The target, an endonuclease/exonuclease/phosphatase domain-containing protein from Artemia franciscana (possibly one domain of it): MAMEINRYQADVLCLSETKLNGVSEETIPVRDSDNFYLFLNSGACDGSVDHEVGFMIGRRAQKALLAWDPVNPRIARLRLKGRLSNISIIAVYAPTRAVTDADKDSFYTDLEITMQKCPKRDFLILAGDWNSRVGPKDPNIRYFWSIHVQPAVLQWR

The starting design, a 75-residue minibinder: SNNFVFIIPRSEIKVFMKALREINKAIRKGNHDEEELFKKAVKIIKKGTGKKELSEEEKKAVRKLVRLLLSSYQQ

Predicted starting complex, target first:
């Protein structure tokens, strides 16, 4: 996994369906390299393994990391230091038709609260896996969005 | 793939969330007409932001959002 992700040269990957219980942080070394990724998992603490979102963070983004917040299995927040403004990234795994109306409403409430908690001066990015395909969940971990550092936007050295 | 990114102005978070909620509500009540839902979302955003017209880029983003919400529900 880490070697395949390293080929993309991404600074941040937003992940869904990590299949990991609980909230965790792990350093993932790249084989035959001094490089490593920081893996952040936002999963349920009740043993459930559905939905889990997370981040895979390369070395430049690790240096810019200010905070992260494992809100729930469908929502995670990452905050990075930027050049002109800091950056809040919210990764979501949106509910589908199969989810009850009450749980959908809870998701949108939690999302709004999470977005409103972001500092007013931050550049706010909402990255979504809106799960618009019908059928069984894909059992494999996947990424749905990546960021590459732009020198004019981020103050990473 | 059905992934997307929205860059949301800080002052428009409440309006964005209202549009999301109202479109999902309309879909749950049986309105599956993309164009009607798009017009509804545009109206909500214009009212909440005070804008007379949305830019073509803004309209494109709203239409993408409506399509994703519809596709997520109807599939």
């Amino acid at each position: 996994m880490a070697m395949e992700i390293n080929r993309y040269q991404a600074d941040v990957l937003c992940l869904s369906e990590t299949k990991l219980n609980g909230v965790s942080e792990e350093t993932i070394p790249v084989r035959d390299s001094d490089n490593f990724y920081l893996f952040l998992n936002s999963g349920a603490c009740d043993g459930s393994v559905d939905h889990e979102v997370g981040f895979m963070i390369g070395r430049r983004a690790q240096k810019a990391l200010l905070a992260w917040d494992p809100v729930n299995p469908r929502i995670a927040r990452l905050r990075l230091k930027g050049r002109l403004s800091n950056i809040s990234i919210i990764a979501v795994y949106a509910p589908t038709r199969a989810v009850t109306d009450a749980d959908k409403d809870s998701f949108y409430t939690d999302l709004e609260i999470t977005m409103q908690k972001c500092p007013k001066r931050d550049f706010l990015i909402l990255a979504g896996d809106w799960n618009s395909r019908v059928g069984p969940k894909d059992p494999n971990i996947r990424y749905f969005w990546s960021i590459h550092v732009q020198p004019a936007v981020l103050q990473w050295r | 793939s059905n992934n997307f990114v929205f860059i949301i102005p800080r002052s428009e978070i409440k309006v964005f969330m209202k549009a999301l909620r109202e479109i999902n509500k309309a879909i749950r009540k049986g309105n599956h007409d993309e164009e009607e839902l798009f017009k509804k979302a545009v109206k909500i955003i214009k009212k909440g932001t005070g804008k007379k017209e949305l830019s073509e880029e803004e309209k494109k983003a709203v239409r993408k959002l409506v399509r994703l919400l519809l596709s997520s529900y109807q599939q």

The site on the target includes a largely hydrophobic strand from Phe123 to Asp129, flanked by loops carrying Lys120 and Trp130. Nearby are the aromatic Phe144 and Trp145, and a helix bearing Asp105, Tyr108, Glu112 and Met115.

All structures and binding outcomes here are predictions, untested by experiment. Each variant makes replacements in the best binder so far, called the parent sequence. The first parent is the starting design, which cannot be placed reliably on the target.

Are N3H and R10P together expected to increase the binder's affinity for the target?

Result: Yes, an increase is expected, and both are carried forward. The binder now takes up a defined position, with His3 in its strand lying against target Asp129 and Trp145, and Pro10 in the following loop against target Lys120. Proline may help by stiffening the loop and removing a positive charge near that lysine, though this pair alone cannot assign the credit.

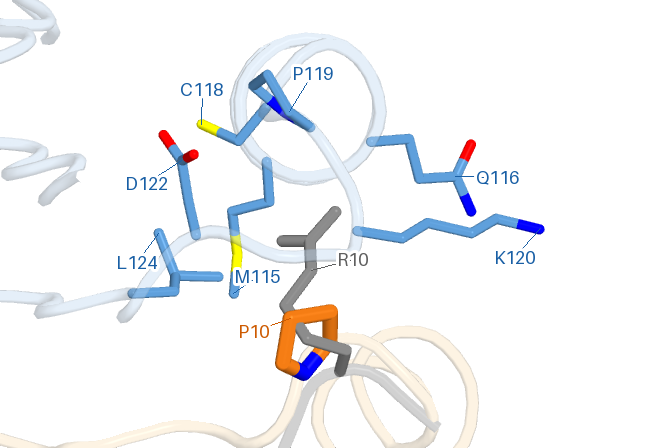
R10P near target Pro119, Lys120 and Asp122, with the old side chain gray, the new one orange and target residues blue. Here and below, any dashes link polar atoms that lie close in one sampled model; the description keeps to bonds found in a majority of the models.

Does the variant with H3N and V5P retain, exceed or fall short of the parent's predicted binding?

Result: It falls far short. Binder His3 rests on target Asp129 and Trp145 in the parent, and Val5 grazes the target strand, but the variant has no dependable placement. Proline lacks a backbone NH and fits poorly within strands, making V5P a plausible culprit.

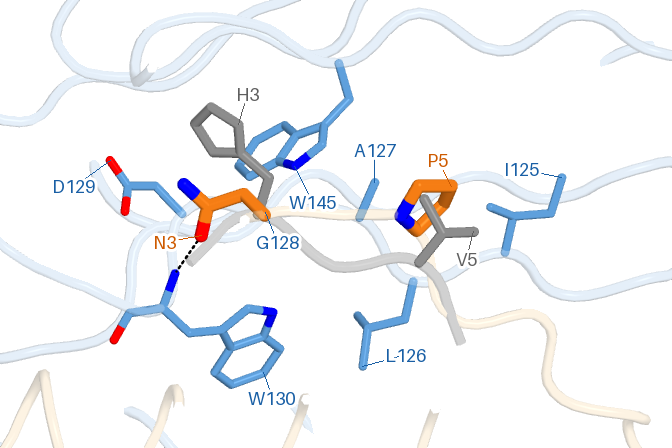
H3N and V5P beside target Ile125 through Trp130 and Trp145.

Would F4Y with I7V strengthen the binder's modelled grip?

Result: No, the pair weakens it, and the binder's position becomes uncertain. In the parent, Phe4 nestles among target Val92, Leu126, Ala127, Gly128 and Trp130, while Ile7 meets target Phe123. A tyrosine hydroxyl may be costly to bury in such nonpolar surroundings, and valine offers less surface than isoleucine.

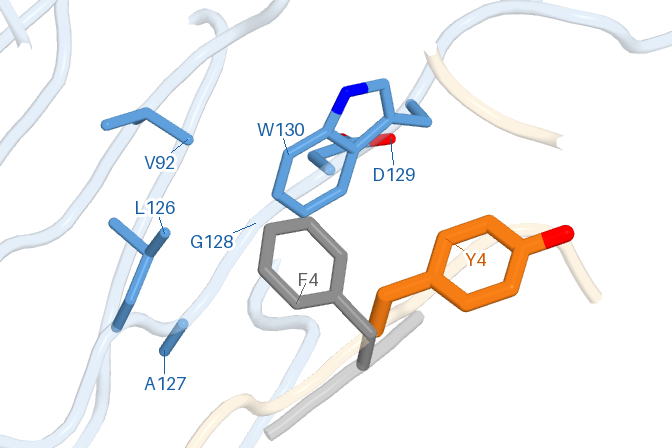
F4Y among target Val92, Leu126 and Trp130.

True or false: the variant with H3S and I7F is predicted to outperform the parent sequence?

Result: False, the two roughly tie, and the parent stays. Binder Ser3 trades histidine's contacts with target Asp129 and Trp145 for contact with target Phe144 and a hydrogen bond to its backbone. Binder Phe7 keeps target Phe123 and adds Ile125, so the contacts rearrange without an evident net gain.

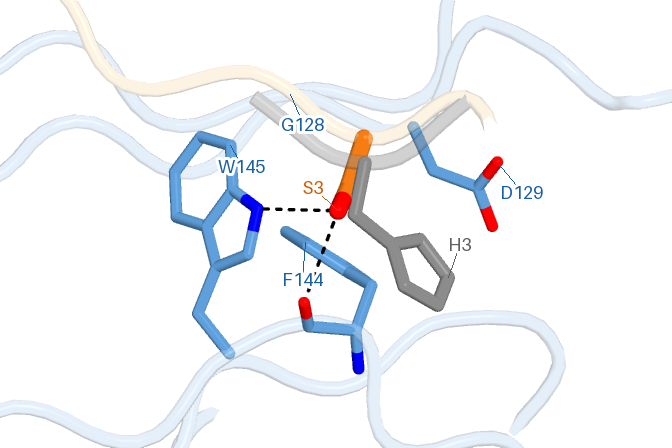
H3S near target Asp129, Phe144 and Trp145.

Any predicted binding penalty from N2H with F4Y?

Result: Yes, a penalty. The parent's Asn2 and Phe4 form backbone hydrogen bonds with target Trp130 and Gly128, respectively, whereas the variant yields no trustworthy complex. A second setback involving F4Y adds to the suspicion of its hydroxyl, without isolating it.

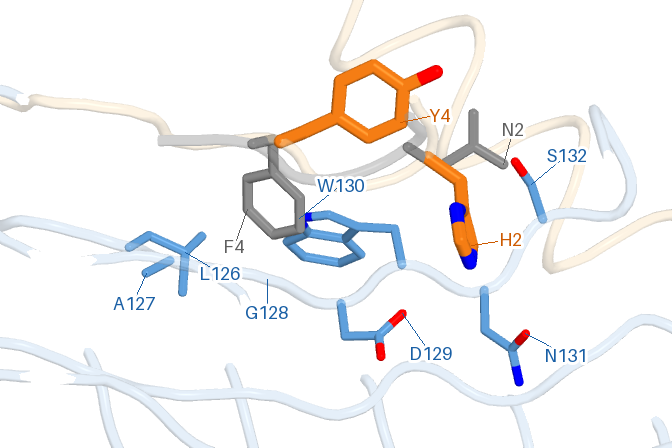
F4Y and N2H beside target Gly128, Trp130 and Asn131.

Is I7F combined with P10E expected to raise affinity?

Result: No; a large decrease is expected. In the parent, Ile7 touches target Phe123 and Pro10 touches target Lys120, but the variant cannot be placed with confidence. Since I7F is tolerated alongside H3S, exchanging the rigid proline for glutamate is the likelier cause.

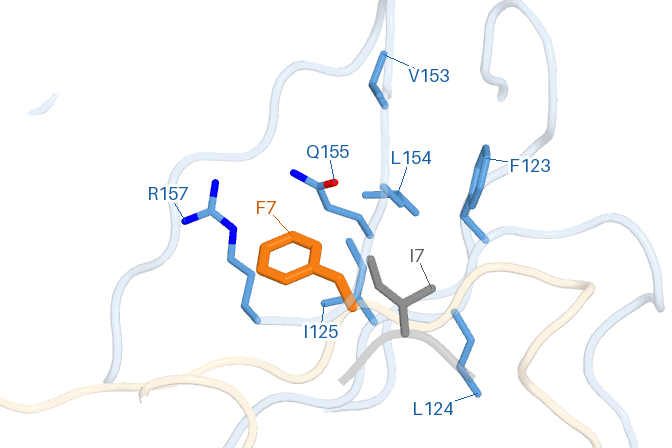
I7F near target Phe123, Ile125 and Leu154.

With N2V and I7Y, does predicted binding match, exceed or fall short of the parent's?

Result: It falls short. The parent's Asn2 lies against target Trp130 and its Ile7 against target Phe123, while the variant finds no clear binding position. Branched valine may suit the binder's loop poorly, or tyrosine may be an awkward fit in its strand; the two effects cannot be separated.

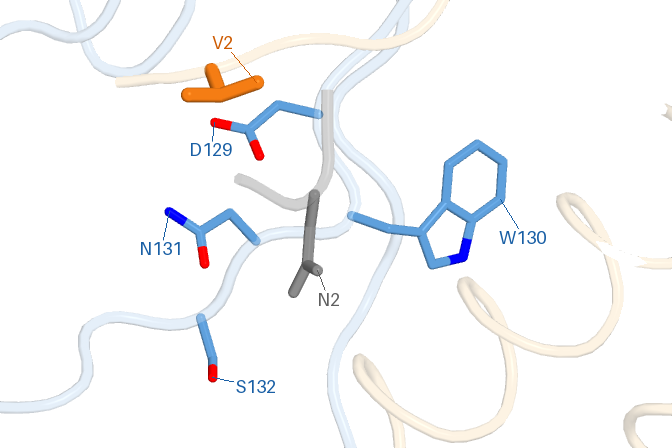
N2V near target Asp129, Trp130 and Asn131, with the variant overlaid on the parent's pose.

Would N24R tighten the binder's predicted hold on the target?

Result: Yes, greatly, and this variant becomes the parent sequence. Asn24, in the binder's first helix, touches and hydrogen-bonds to target Tyr108. Arginine gives up that bond but still lies against the tyrosine, and it forms a salt bridge with target Asp105. Its length and positive charge appear well suited to this acidic helix.

The whole binder also shifts, which may contribute. Its Phe6, Pro9 and Pro10 gain contacts with target Leu126, Phe123 and Arg121, respectively, while its Ile8 leaves target Met115 and Leu126 and its Pro10 leaves target Lys120.

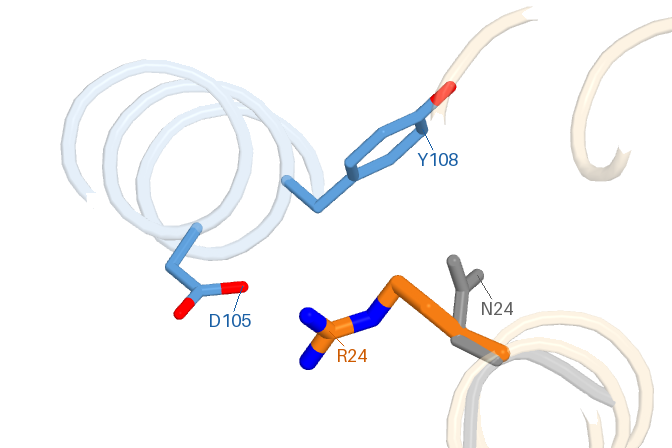
N24R beside target Asp105 and Tyr108, with the old binder overlaid on the new pose.

True or false: H3I would improve on the parent's computed binding?

Result: False, they come out about level, and His3 is kept. Isoleucine holds on to target Phe144 but lets go of target Asp129, and binder Phe4 loses contact with target Val92, Leu126 and Ala127. The contacts do not explain why these losses cost so little.

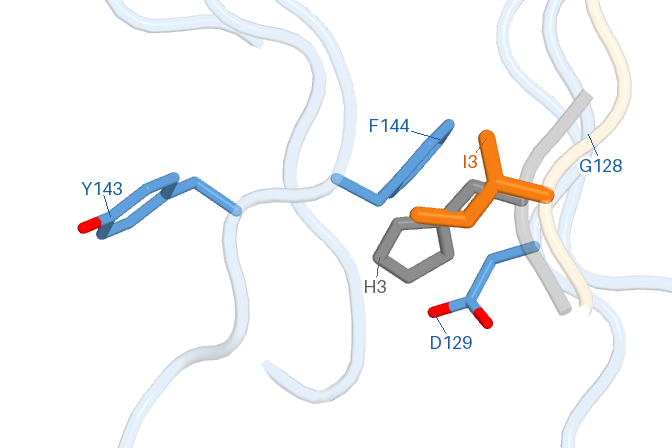
H3I near target Asp129, Tyr143 and Phe144.

Do I7M and L69T bring any penalty in predicted binding?

Result: Yes, a large one. Binder Met7 sits more closely against target Phe123 and Ile125 than isoleucine does, and Thr69, in the binder's third helix, still meets target Tyr108. Elsewhere, binder His3 loses target Phe144, and binder Phe4 loses target Val92 and Ala127. Those losses may matter, or small, polar threonine may cover the tyrosine less well than leucine.

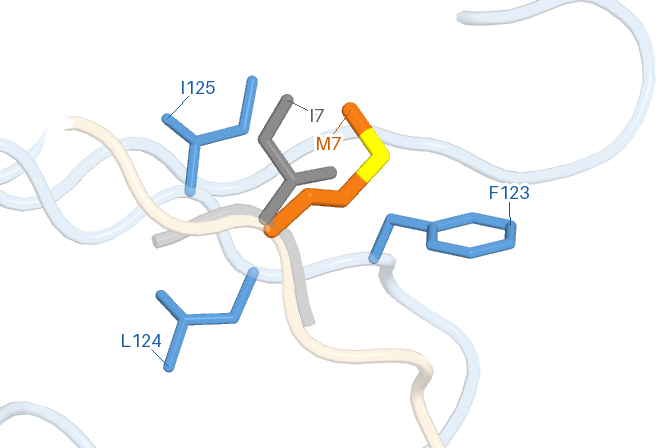
I7M beside target Phe123, Leu124 and Ile125.

Should V5F be expected to increase affinity?

Result: No; a decrease is expected. The binder swaps valine's contact with target Trp145 for phenylalanine's with target Ile125, Ala127 and Ile147. Meanwhile its Asn2 loses the backbone hydrogen bond to target Trp130, and its His3 leaves target Phe144. The bulky ring may pry up the start of the binder strand.

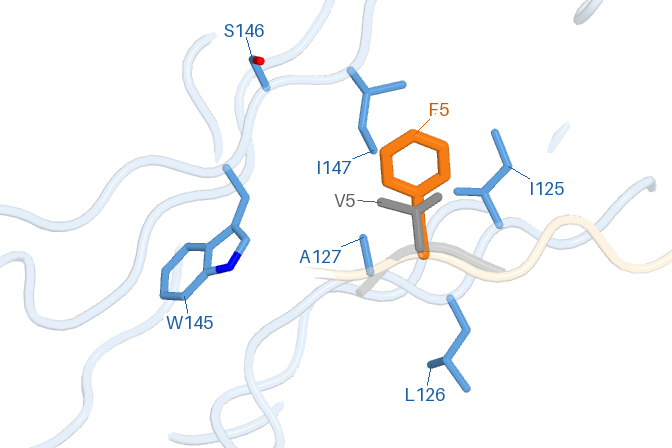
V5F among target Ile125, Ala127, Trp145 and Ile147.

Is the variant with P10E and L20A predicted to retain, exceed or fall short of the parent's binding?

Result: It falls far short, with no reliable placement. The parent's Pro10 fits against target Arg121, Asp122 and Phe123, whereas Leu20 in its first helix only brushes target Leu111 and Met115. Losing proline is again suspect, though shrinking the leucine could also loosen the binder's fold.

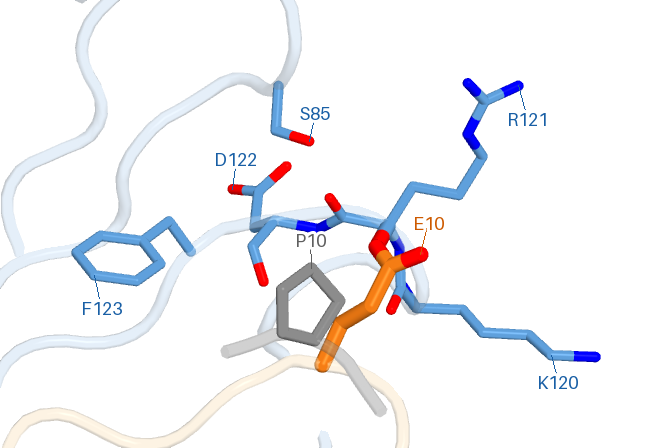
P10E near target Arg121, Asp122 and Phe123.

Would F16W and L68A strengthen the modelled grip?

Result: No, they weaken it sharply, leaving the complex poorly defined. Phe16, in the parent's first helix, contacts target Met115 and Leu126, and Leu68, in its third, leans on target Trp130. Tryptophan may crowd the first hydrophobic patch, while alanine may leave a gap at the second.

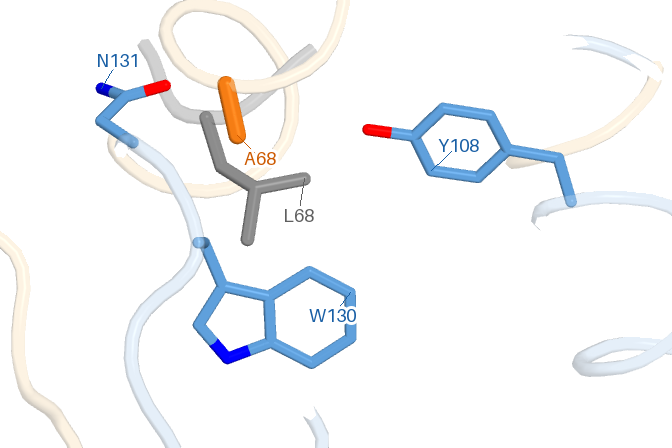
L68A near target Tyr108, Trp130 and Asn131.

True or false: P10A with S72F is predicted to bind better than the parent sequence?

Result: False, it does far worse and has no settled position. Besides changing the proline against target Arg121 through Phe123, it removes Ser72 from the binder's third helix. That serine hydrogen-bonds to target Tyr108 and the backbone of target Pro95, and through its own backbone to target Lys104. Phenylalanine has no hydroxyl and probably too much bulk for this spot.

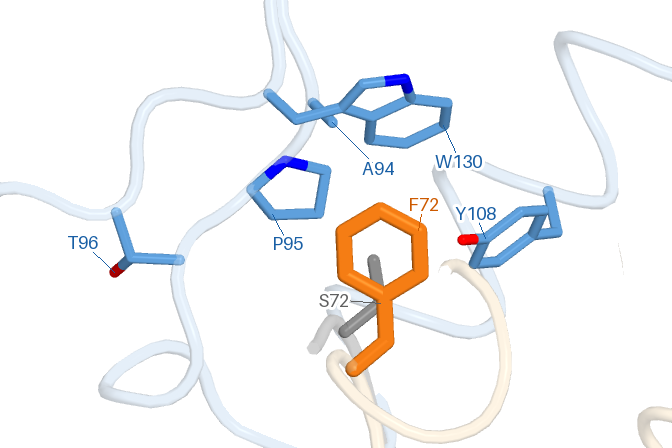
S72F beside target Pro95, Tyr108 and Trp130.

Any computed binding penalty from P10Y with S72K?

Result: Yes, a heavy one. The same proline contacts and serine hydrogen bonds are at stake, and again no convincing complex emerges. Lysine can donate hydrogen bonds but may be too long here. Both variants at binder Ser72 also replace Pro10, so the serine's own importance remains uncertain.

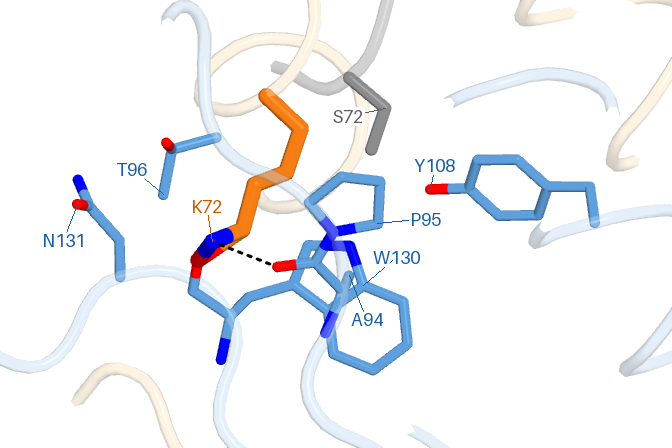
S72K near target Pro95, Thr96 and Tyr108.

Are H3F and I8F together expected to increase affinity?

Result: No; a large decrease is expected. Binder Phe3 only skims target Asp129 and Phe144, where histidine sits snugly. Binder Phe8 keeps isoleucine's contact and backbone hydrogen bond with target Leu124. Between them, however, binder Phe4 loses target Val92 and Ala127, and binder Phe6 loses target Leu126, suggesting that the extra bulk unseats the strand.

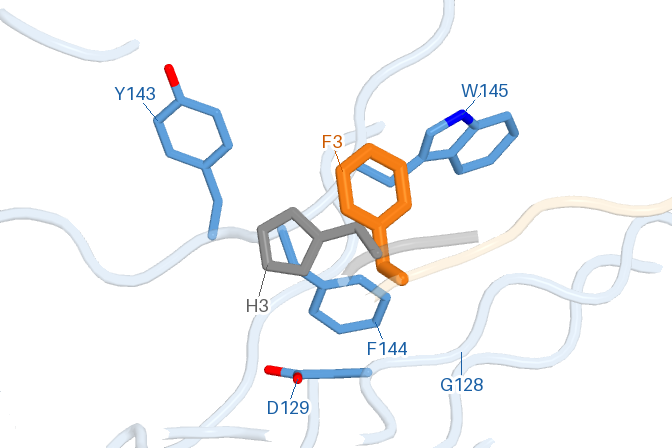
H3F near target Asp129, Phe144 and Trp145.

Does P10R, on its own, retain, exceed or fall short of the parent's predicted binding?

Result: It falls far short. The restored arginine touches target Lys120 in place of proline's contacts with target Arg121, Asp122 and Phe123. This isolates binder position 10 as important. Double variants with acidic, small or aromatic residues there also fare badly, so proline's shape and rigidity seem a better explanation than charge repulsion alone.

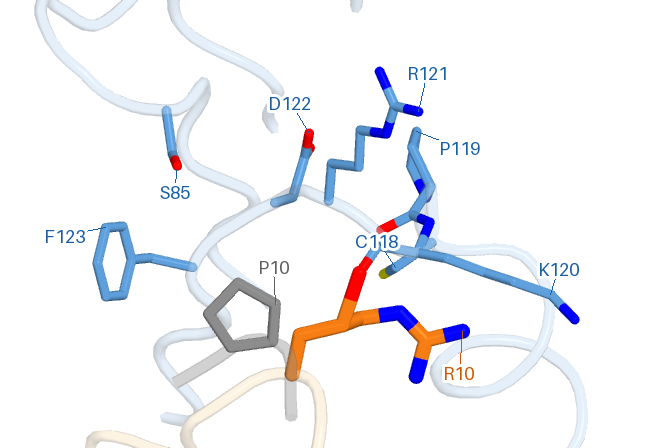
P10R near target Lys120, Arg121, Asp122 and Phe123.

Would S11N with Q74L strengthen the binder's computed grip?

Result: Yes, it strengthens it, and both replacements join the parent sequence. Binder Ser11 has no lasting contact with the target, whereas Asn11 forms a backbone hydrogen bond with target Lys120, perhaps by reshaping the binder's loop. Binder Gln74 grazes target Arg97 and Lys104, while Leu74 finds no consistent partner, and binder Pro9 leaves target Phe123. The new bond could explain the gain, but neither replacement is tested alone.

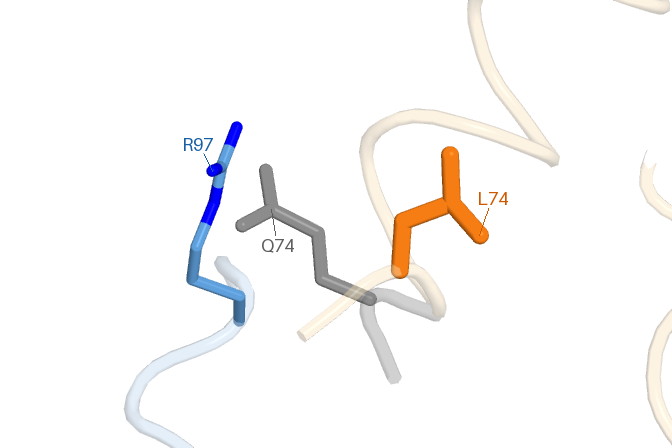
Q74L near target Arg97.

True or false: V5I with R28K is predicted to outperform the parent sequence?

Result: False, the two about tie, and the parent stays. Binder Ile5 keeps valine's contact with target Trp145 and adds target Ile125. Lys28, in the binder's first helix, preserves arginine's salt bridge with target Asp105 but not its close packing there. These conservative changes may offset each other, or both may be neutral.

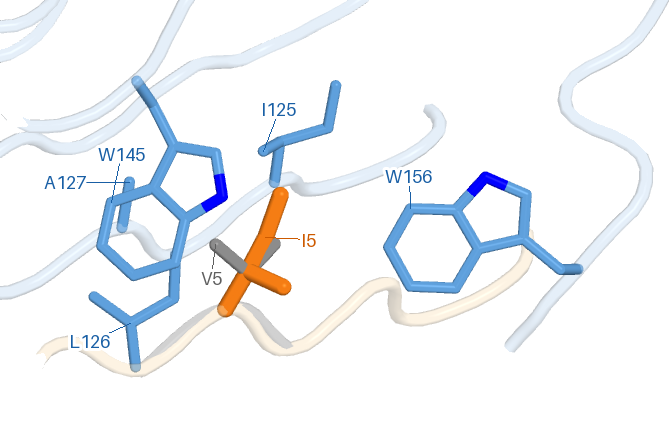
V5I beside target Ile125, Ala127 and Trp145.

The best design overall carries N3H, R10P, S11N, N24R and Q74L. It has a confidently modelled interface and is predicted to bind far better than the starting design.

Its sequence: SNHFVFIIPPNEIKVFMKALREIRKAIRKGNHDEEELFKKAVKIIKKGTGKKELSEEEKKAVRKLVRLLLSSYLQ

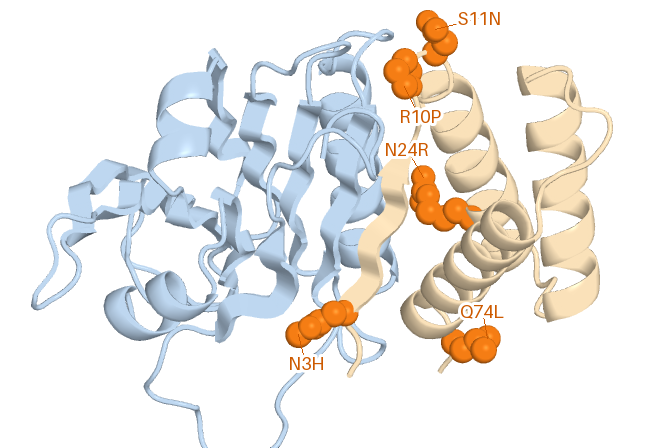
The final complex, with the target pale blue, the binder pale orange and side chains that differ from the start as orange spheres.

The predictions favor a binder strand paired with the target's, with backbone hydrogen bonds from binder positions 2, 4, 6 and 8 to target Trp130, Gly128, Leu126 and Leu124, followed by proline at binder position 10. Hydrophobic binder residues Phe4, Phe6, Ile8, Phe16, Leu68 and Leu69 cover target Tyr108, Met115, Leu124, Leu126 and Trp130.

Facing the target's acidic helix, they favor long, positive side chains: binder Arg24 has the clearest support, joining binder Arg28 at target Asp105, while binder Arg21 pairs with target Glu112. A small hydrogen-bonding residue appears to suit binder position 72. The predictions argue against replacing binder Pro10 or putting phenylalanine at position 5 and, less certainly, against tyrosine at 4, added bulk at 3, 8 or 16, and smaller residues at 68 or 69.